# Substitutions in a minibinder against adenylate kinase

The target was adenylate kinase from Actinomycetes.

Target sequence: MMKRIAILGRGGAGKSTLASYLATRYKLPVFELDQYFWDEDLTPTPVDQWNIIHQQIISEPEWIIDGDLGVYDTKLLERLKAADTVILLDFSARVCSMRALRRSPENLEFWKWILRYRRDSLPRIMAACAHPEVQAHIYRFCAPAELDNFLENLR

Starting binder sequence: MKSELSFRLFVDEDGRFEVELSDGETFEVDREDFNDFFKFFKLVLKSYNPQSGISDEELERYAEKIKSGDSEGSVTLTIEYDDDDLRISVKFED

In silico complex, binder last:
């Protein structure tokens, strides 16, 4: 049974939709990292404060953490160590870009995140998933159809 | 308020697949993402400017010339925002 789920993926992959679905299905609280990491002025939370907030979230017995902070994600490994399930939405740039265009076309930093993802974020995520202390079940979906099939087979 | 986002796809002097954004910053991407951005251009053009005169086949031919190194040109998608209006254009440059 999934109780502590980390959802990862580049901008436009559909992490929030998946988080909402799983939250309803398993009655789990959702923590969207962007809502905790960014101040009202879109300034990153100072590192010491972020460490405290992140630790408070992962210390809860049950959670879905929706978020991939890219190069700012200093607590990725700690999060994956605390998870029992990791879901990586590794969808194509085409899929992510079309979804981004419909949601936030004016946000240049969001597009930079999409473009940097396979070079900067994905290797870090794969390395963290492979870490010996990460005991979570790891699911990597490369197409929306793969995710849909997984969800249809959930109990 | 009016703003503009653009993506210029090209291959640099070292053979790297590059995407340049409207602020001038360039990003090296792998071949898979480069191909997917051309697919994104095709979908966006069909959805928002189907009367552009640019065919899927034309865009694909130009994309293959750039990817193979047979052309030093680029393809630029431009998205203009004006109070929730989106205007899309694609330009080929040699």
């Amino acid at each position: 049974m999934m109780k502590r789920i980390a959802i990862l993926g580049r901008g436009g992959a559909g992490k929030s939709t998946l988080a909402s679905y799983l939250a309803t299905r398993y009655k789990l609280p959702v923590f969207e990292l962007d809502q905790y990491f960014w101040d009202e002025d879109l300034t990153p939370t100072p590192v010491d404060q972020w460490n405290i907030i992140h630790q408070q979230i992962i210390s809860e017995p049950e959670w879905i953490i929706d978020g991939d902070l890219g190069v700012y994600d200093t607590k990725l490994l700690e999060r994956l160590k605390a998870a029992d399930t990791v879901i990586l939405l590794d969808f194509s740039a085409r899929v992510c870009s079309m979804r981004a265009l419909r949601r936030s076309p004016e946000n240049l930093e969001f597009w930079k995140w999409i473009l940097r993802y396979r070079r900067d974020s994905l290797p870090r995520i794969m390395a963290a998933c492979a870490h010996p202390e990460v005991q979570a079940h790891i699911y990597r979906f490369c197409a929306p159809a793969e995710l849909d099939n997984f969800l249809e087979n959930l109990r | 308020m009016k703003s503009e986002l653009s993506f210029r796809l090209f291959v640099d002097e070292d053979g790297r697949f590059e995407v340049e954004l409207s602020d001038g910053e360039t990003f090296e991407v792998d071949r898979e993402d480069f191909n997917d951005f051309f697919k994104f251009f095709k979908l966006v053009l069909k959805s928002y400017n189907p009367q552009s005169g640019i065919s899927d086949e034309e865009l694909e031919r130009y994309a293959e010339k750039i990817k193979s190194g047979d052309s030093e040109g680029s393809v630029t998608l431009t998205i203009e925002y004006d109070d929730d209006d989106l205007r899309i254009s694609v330009k080929f440059e040699d």

Every structure and binding outcome described here was predicted by computation, not measured.

## F40M

The starting design served as the template, the best design so far against which a mutant was compared. Its F40, in helix 1, lay against target residues S97, M98, L101 and W111. With methionine there, predicted affinity fell sharply. M40 only grazed S97 and M98, and binder residues F37, V44 and Y48 also lost contacts. The rigid ring probably filled this largely nonpolar patch in a way that a slender, flexible chain could not.

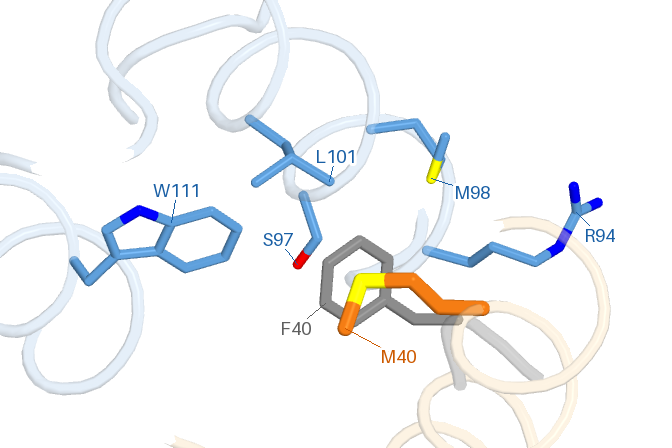
F40M, with the old side chain in gray, the new one in orange and target residues R94, S97, M98, L101 and W111 in blue. These views use one predicted model apiece and draw its polar contacts as dashes; only those that persist from model to model count as bonds in the text.

## L86T

L86, in binder strand 5, touched the target's L101. Threonine was predicted to be harmless, but brought no gain and was not kept. T86 made no lasting contact with the target, which suggests that the leucine had contributed little.

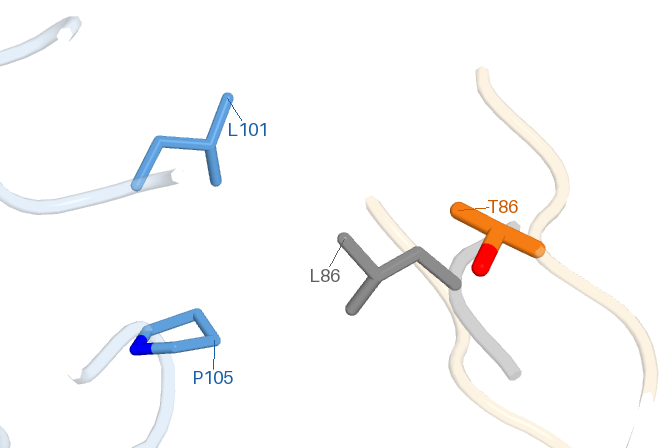
L86T with target residues L101 and P105.

## E28Q

In strand 3, the binder's E28 only brushed the target's R119. Computed binding stayed about level with glutamine, and the template was unchanged. Q28 touched R119 just as lightly, so the charge seemed to matter little in this template.

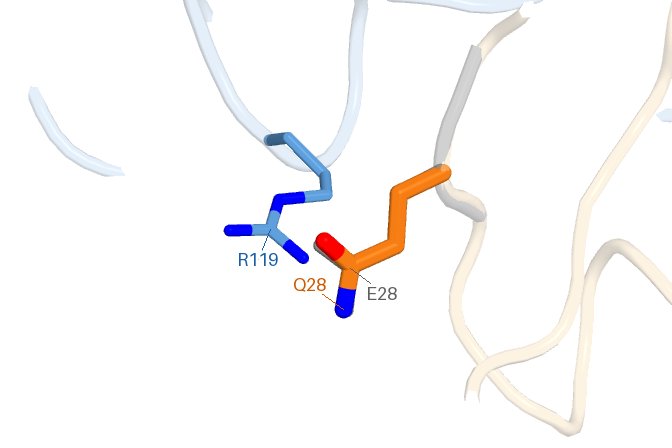
E28Q with target residue R119.

## F27Y

The ring of F27, also in binder strand 3, rested on target residues K112, L115 and R116. The tyrosine mutant was predicted to bind about as well as the template and was not adopted. Y27 kept the same partners, although the binder's E25 lost its salt bridge to R116. The shared aromatic ring apparently did the work, with no net benefit from the hydroxyl.

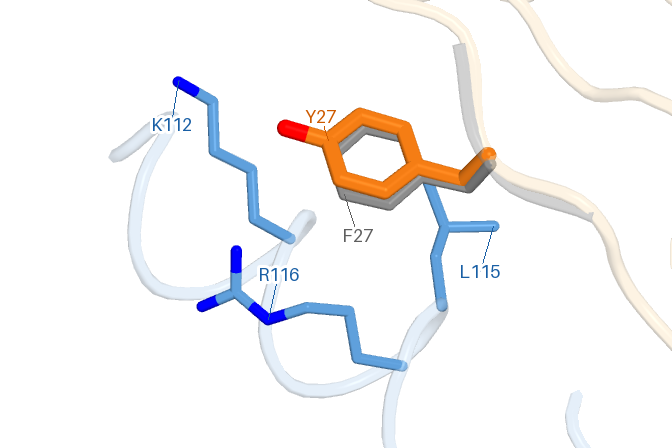
F27Y with target residues K112, L115 and R116.

## D30T

D30, in the binder loop before helix 1, formed a salt bridge with the target's R118. The modelled interface improved with threonine, and this mutant became the template. T30 lay against both R118 and R119, and the backbone of the binder's E28 gained a hydrogen bond to R119. Among other shifts, the target's L115 now met binder residue F7 instead of V19 and L21. A closer fit along the arginines may have outweighed the lost salt bridge.

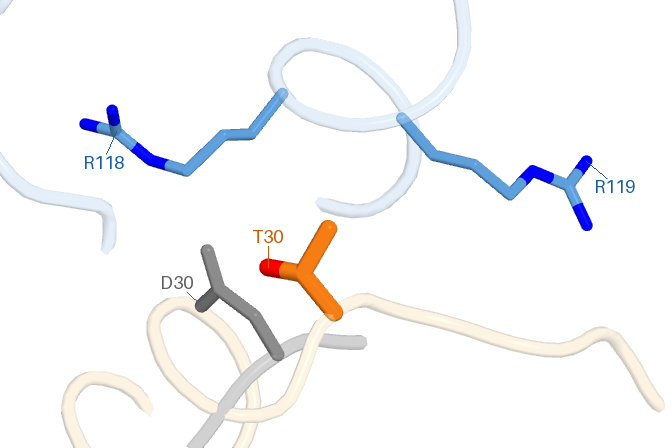
D30T with target residues R118 and R119.

## E18L

E18, in binder strand 2, had no consistent contact with the target. Leucine left predicted affinity essentially unchanged and was not carried forward. L18 did not engage the target either, which probably explains why so different a side chain made no difference.

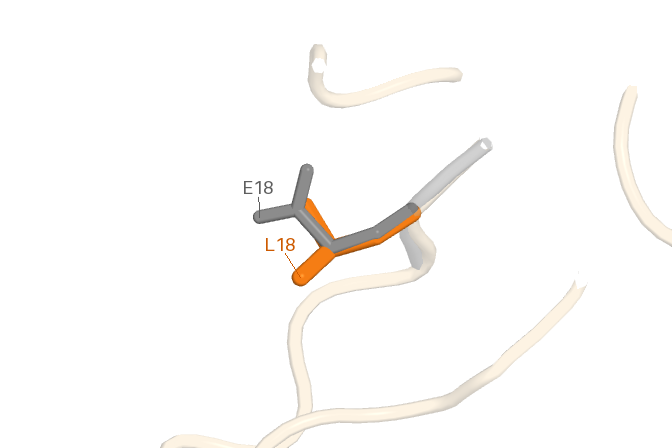
E18L, with no target residue near enough to be drawn.

## D33Y

In helix 1 of the template, D33 formed salt bridges with the target's R10 and R118 and also lay against R118. The tyrosine mutant was predicted to bind far worse and was discarded. It could not be placed reliably on the target, so its contacts were unknown. Loss of the charge, the bulk of the ring or both could have been responsible.

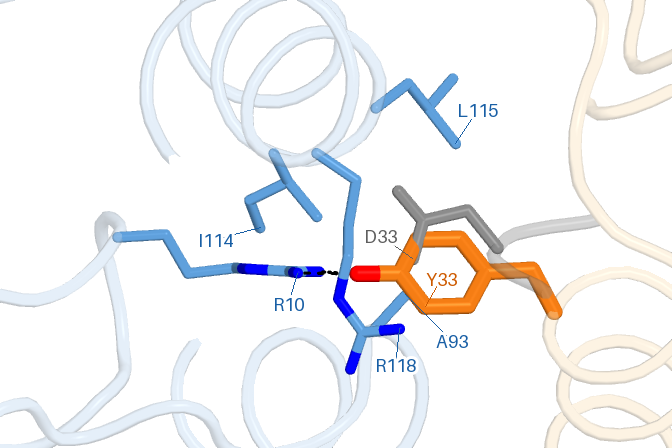
D33Y with target residues R10, A93, I114, L115 and R118.

## L5F

L5, in binder strand 1, made nonpolar contacts with the target's L108 and W111. Computed binding went down steeply with phenylalanine, so leucine stayed. F5 touched W111 but not L108, while the binder's F7 lost the target's L115 and T30 lost R119. The larger, flatter side chain may have shifted how the sheet sat on the target.

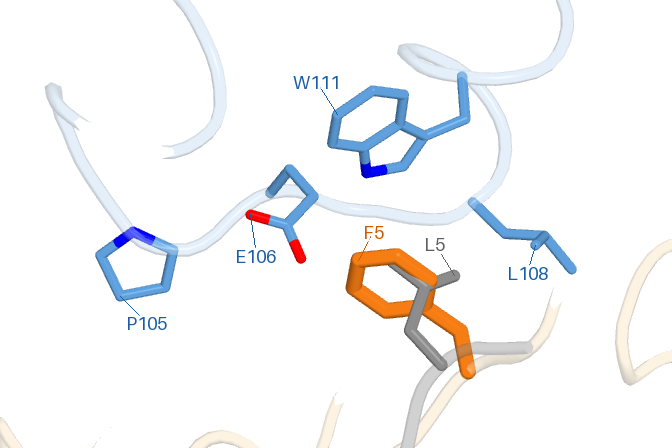
L5F with target residues P105, E106, L108 and W111.

## T30W

The template's loop residue T30 lay along the target's R118 and R119. Tryptophan was predicted to be neither helpful nor harmful, and threonine was retained. W30 touched the same arginines, while the binder's V44 lost contact with the target's L101. The position seemed to have room for both small and large neutral side chains, with no reward for extra bulk.

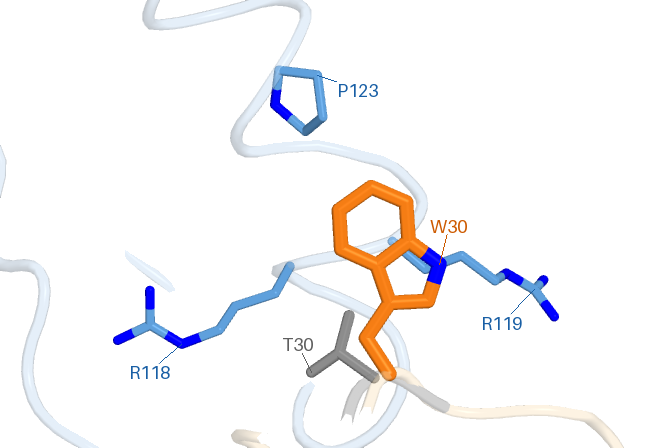
T30W with target residues R118, R119 and P123.

## D33Q

Glutamine replaced the binder's D33, the helix 1 acid that bridged the target's R10 and R118. Predicted affinity fell a long way, and aspartate stayed. As with tyrosine, no dependable binding arrangement emerged. Glutamine is much smaller than tyrosine and can form hydrogen bonds, so the missing negative charge was the likeliest common cause, although aspartate's short reach may also have mattered.

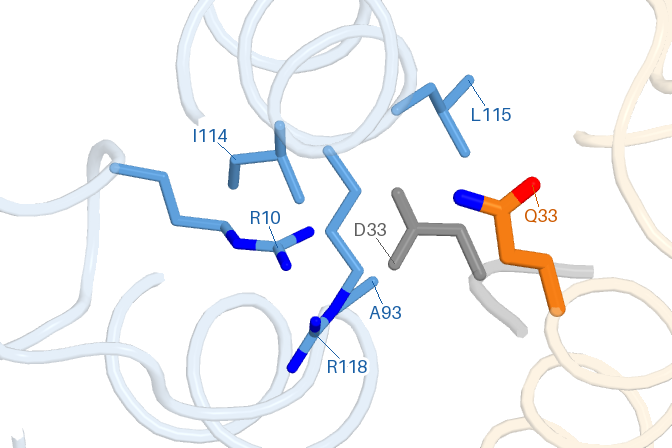
D33Q with target residues R10, A93, I114, L115 and R118.

## Y81K

Y81, in binder strand 4, contacted target residues L101, P105 and E106. With lysine the modelled interface was about as good as before, and the template did not change. K81 kept P105, gave up L101 and formed a salt bridge with E106. The new charge pair may have roughly offset the loss of the ring.

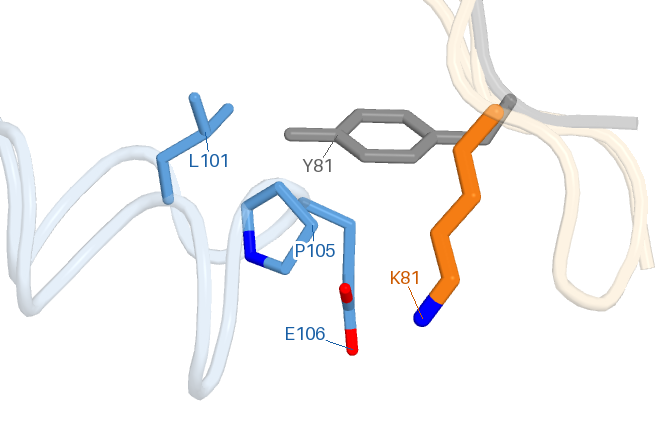
Y81K with target residues L101, P105 and E106.

## F27D

Aspartate took the place of F27, the binder's strand 3 ring that covered target residues K112, L115 and R116. This substitution was predicted to be harmful and was dropped. D27 formed salt bridges with R116 and R119 but no longer reached K112 or L115, and the binder's T30 lost R119. Given that tyrosine was tolerated, covering the leucine and the aliphatic stems of the basic residues seemed to be worth more here than pairing charges.

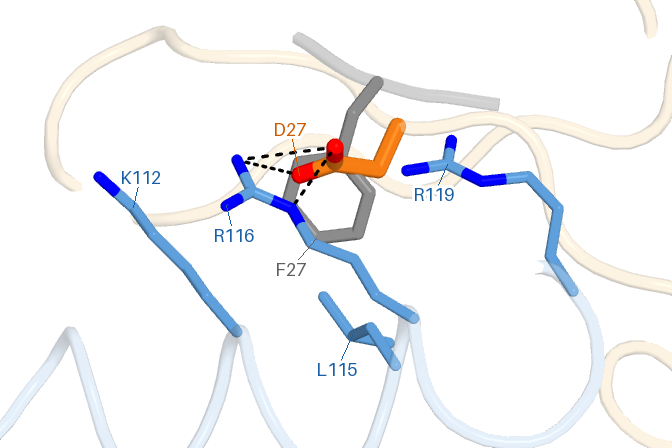
F27D with target residues K112, L115, R116 and R119.

## L43E

In helix 1 of the template, L43 touched only the target's M98. Computed binding went up with glutamate, and the mutant, which also carried D30T, became the template. E43 kept the M98 contact and added salt bridges to the target's R94 and R102, while contacts around L115 and R119 rearranged. Glutamate probably suited the site because its methylene groups could rest on the methionine while its carboxylate reached the arginines.

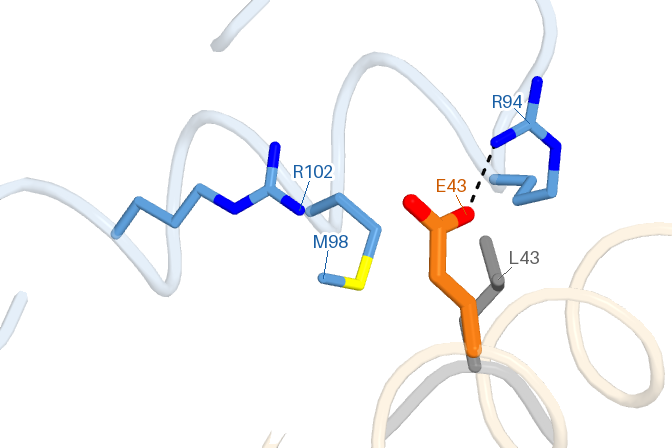
L43E with target residues R94, M98 and R102.

## V44F

V44, the next residue of the binder's helix, sat against the target's M98 and L101. The modelled interface deteriorated with phenylalanine, and valine was kept. F44 had the same partners, but more distant contacts changed, including loss of the salt bridge from the binder's E25 to the target's R116. The contacts gave no clear explanation, though the ring may have been too large for the site.

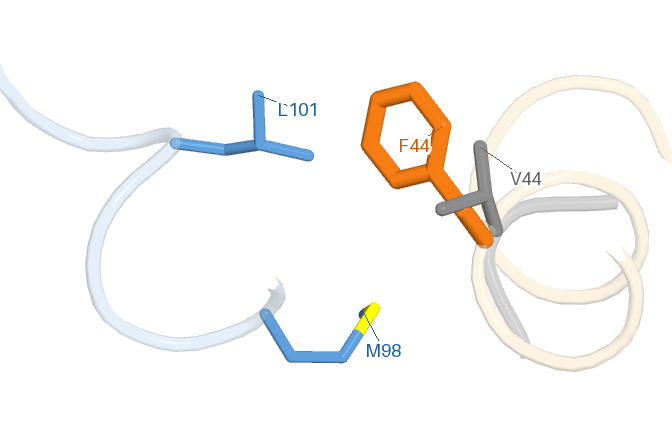
V44F with target residues M98 and L101.

## E25D

E25, in binder strand 3, leaned on the target's K112 and formed salt bridges with K112 and R116. Shortening it to aspartate made no appreciable difference to predicted affinity, so the template stood. D25 kept its interactions with K112 but lost R116. Nearby, the binder's E28 traded its salt bridge to the target's R119 for a backbone hydrogen bond. As with F27Y, the bridge to R116 appeared dispensable.

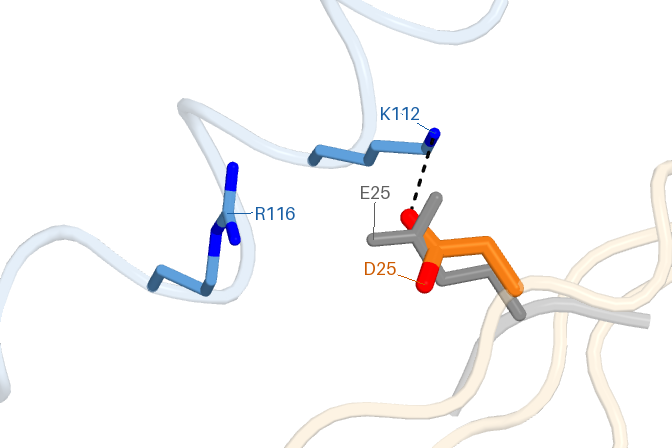
E25D with target residues K112 and R116.

## D30T/L43E

The best design overall carried D30T/L43E. It was predicted to bind far better than the starting design, and its interface was modelled with confidence.

Final binder sequence: MKSELSFRLFVDEDGRFEVELSDGETFEVTREDFNDFFKFFKEVLKSYNPQSGISDEELERYAEKIKSGDSEGSVTLTIEYDDDDLRISVKFED

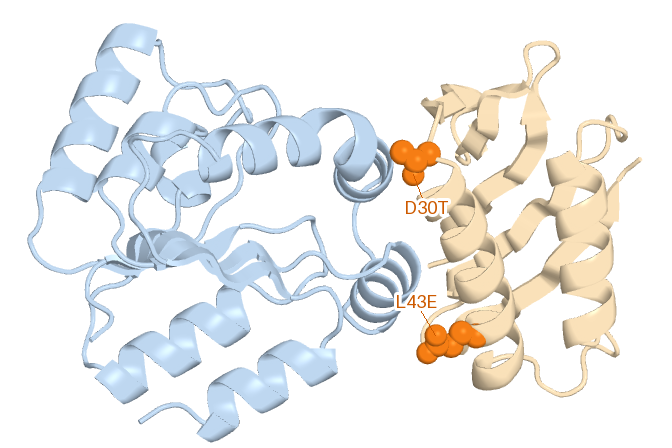
The whole final complex, with the target in pale blue, the binder in pale orange and the D30T/L43E side chains as orange spheres.

## What the predictions favored

The target offered a nonpolar patch, including M98, L101, W111 and L115, bordered by arginines and a lysine. Over that patch, the predictions favored hydrophobic binder side chains of matching size: phenylalanine at 40, leucine at 5, valine at 44, and phenylalanine or tyrosine at 27. They argued against removing the rings, as in F40M and F27D, and against enlarging the aliphatic residues, as in L5F and V44F. Of these, the substitutions at 40 and 5 cost the most predicted affinity.

At the basic border, the predictions favored acids in particular places. The binder's D33, facing the target's R10 and R118, was the charge to preserve, since both neutral replacements were predicted to bind far worse. Glutamate was preferred at binder position 43, where it reached the target's R94 and R102 without giving up M98. Salt bridges were not a benefit everywhere, however: binder position 30 did better with a neutral side chain lying along the target's R118 and R119.

Binder positions 18, 25, 28, 81 and 86 each tolerated the substitution tried, without gain. Overall, the predictions favored keeping the nonpolar core closely fitted and adding negative charge where it could meet arginines without sacrificing that fit.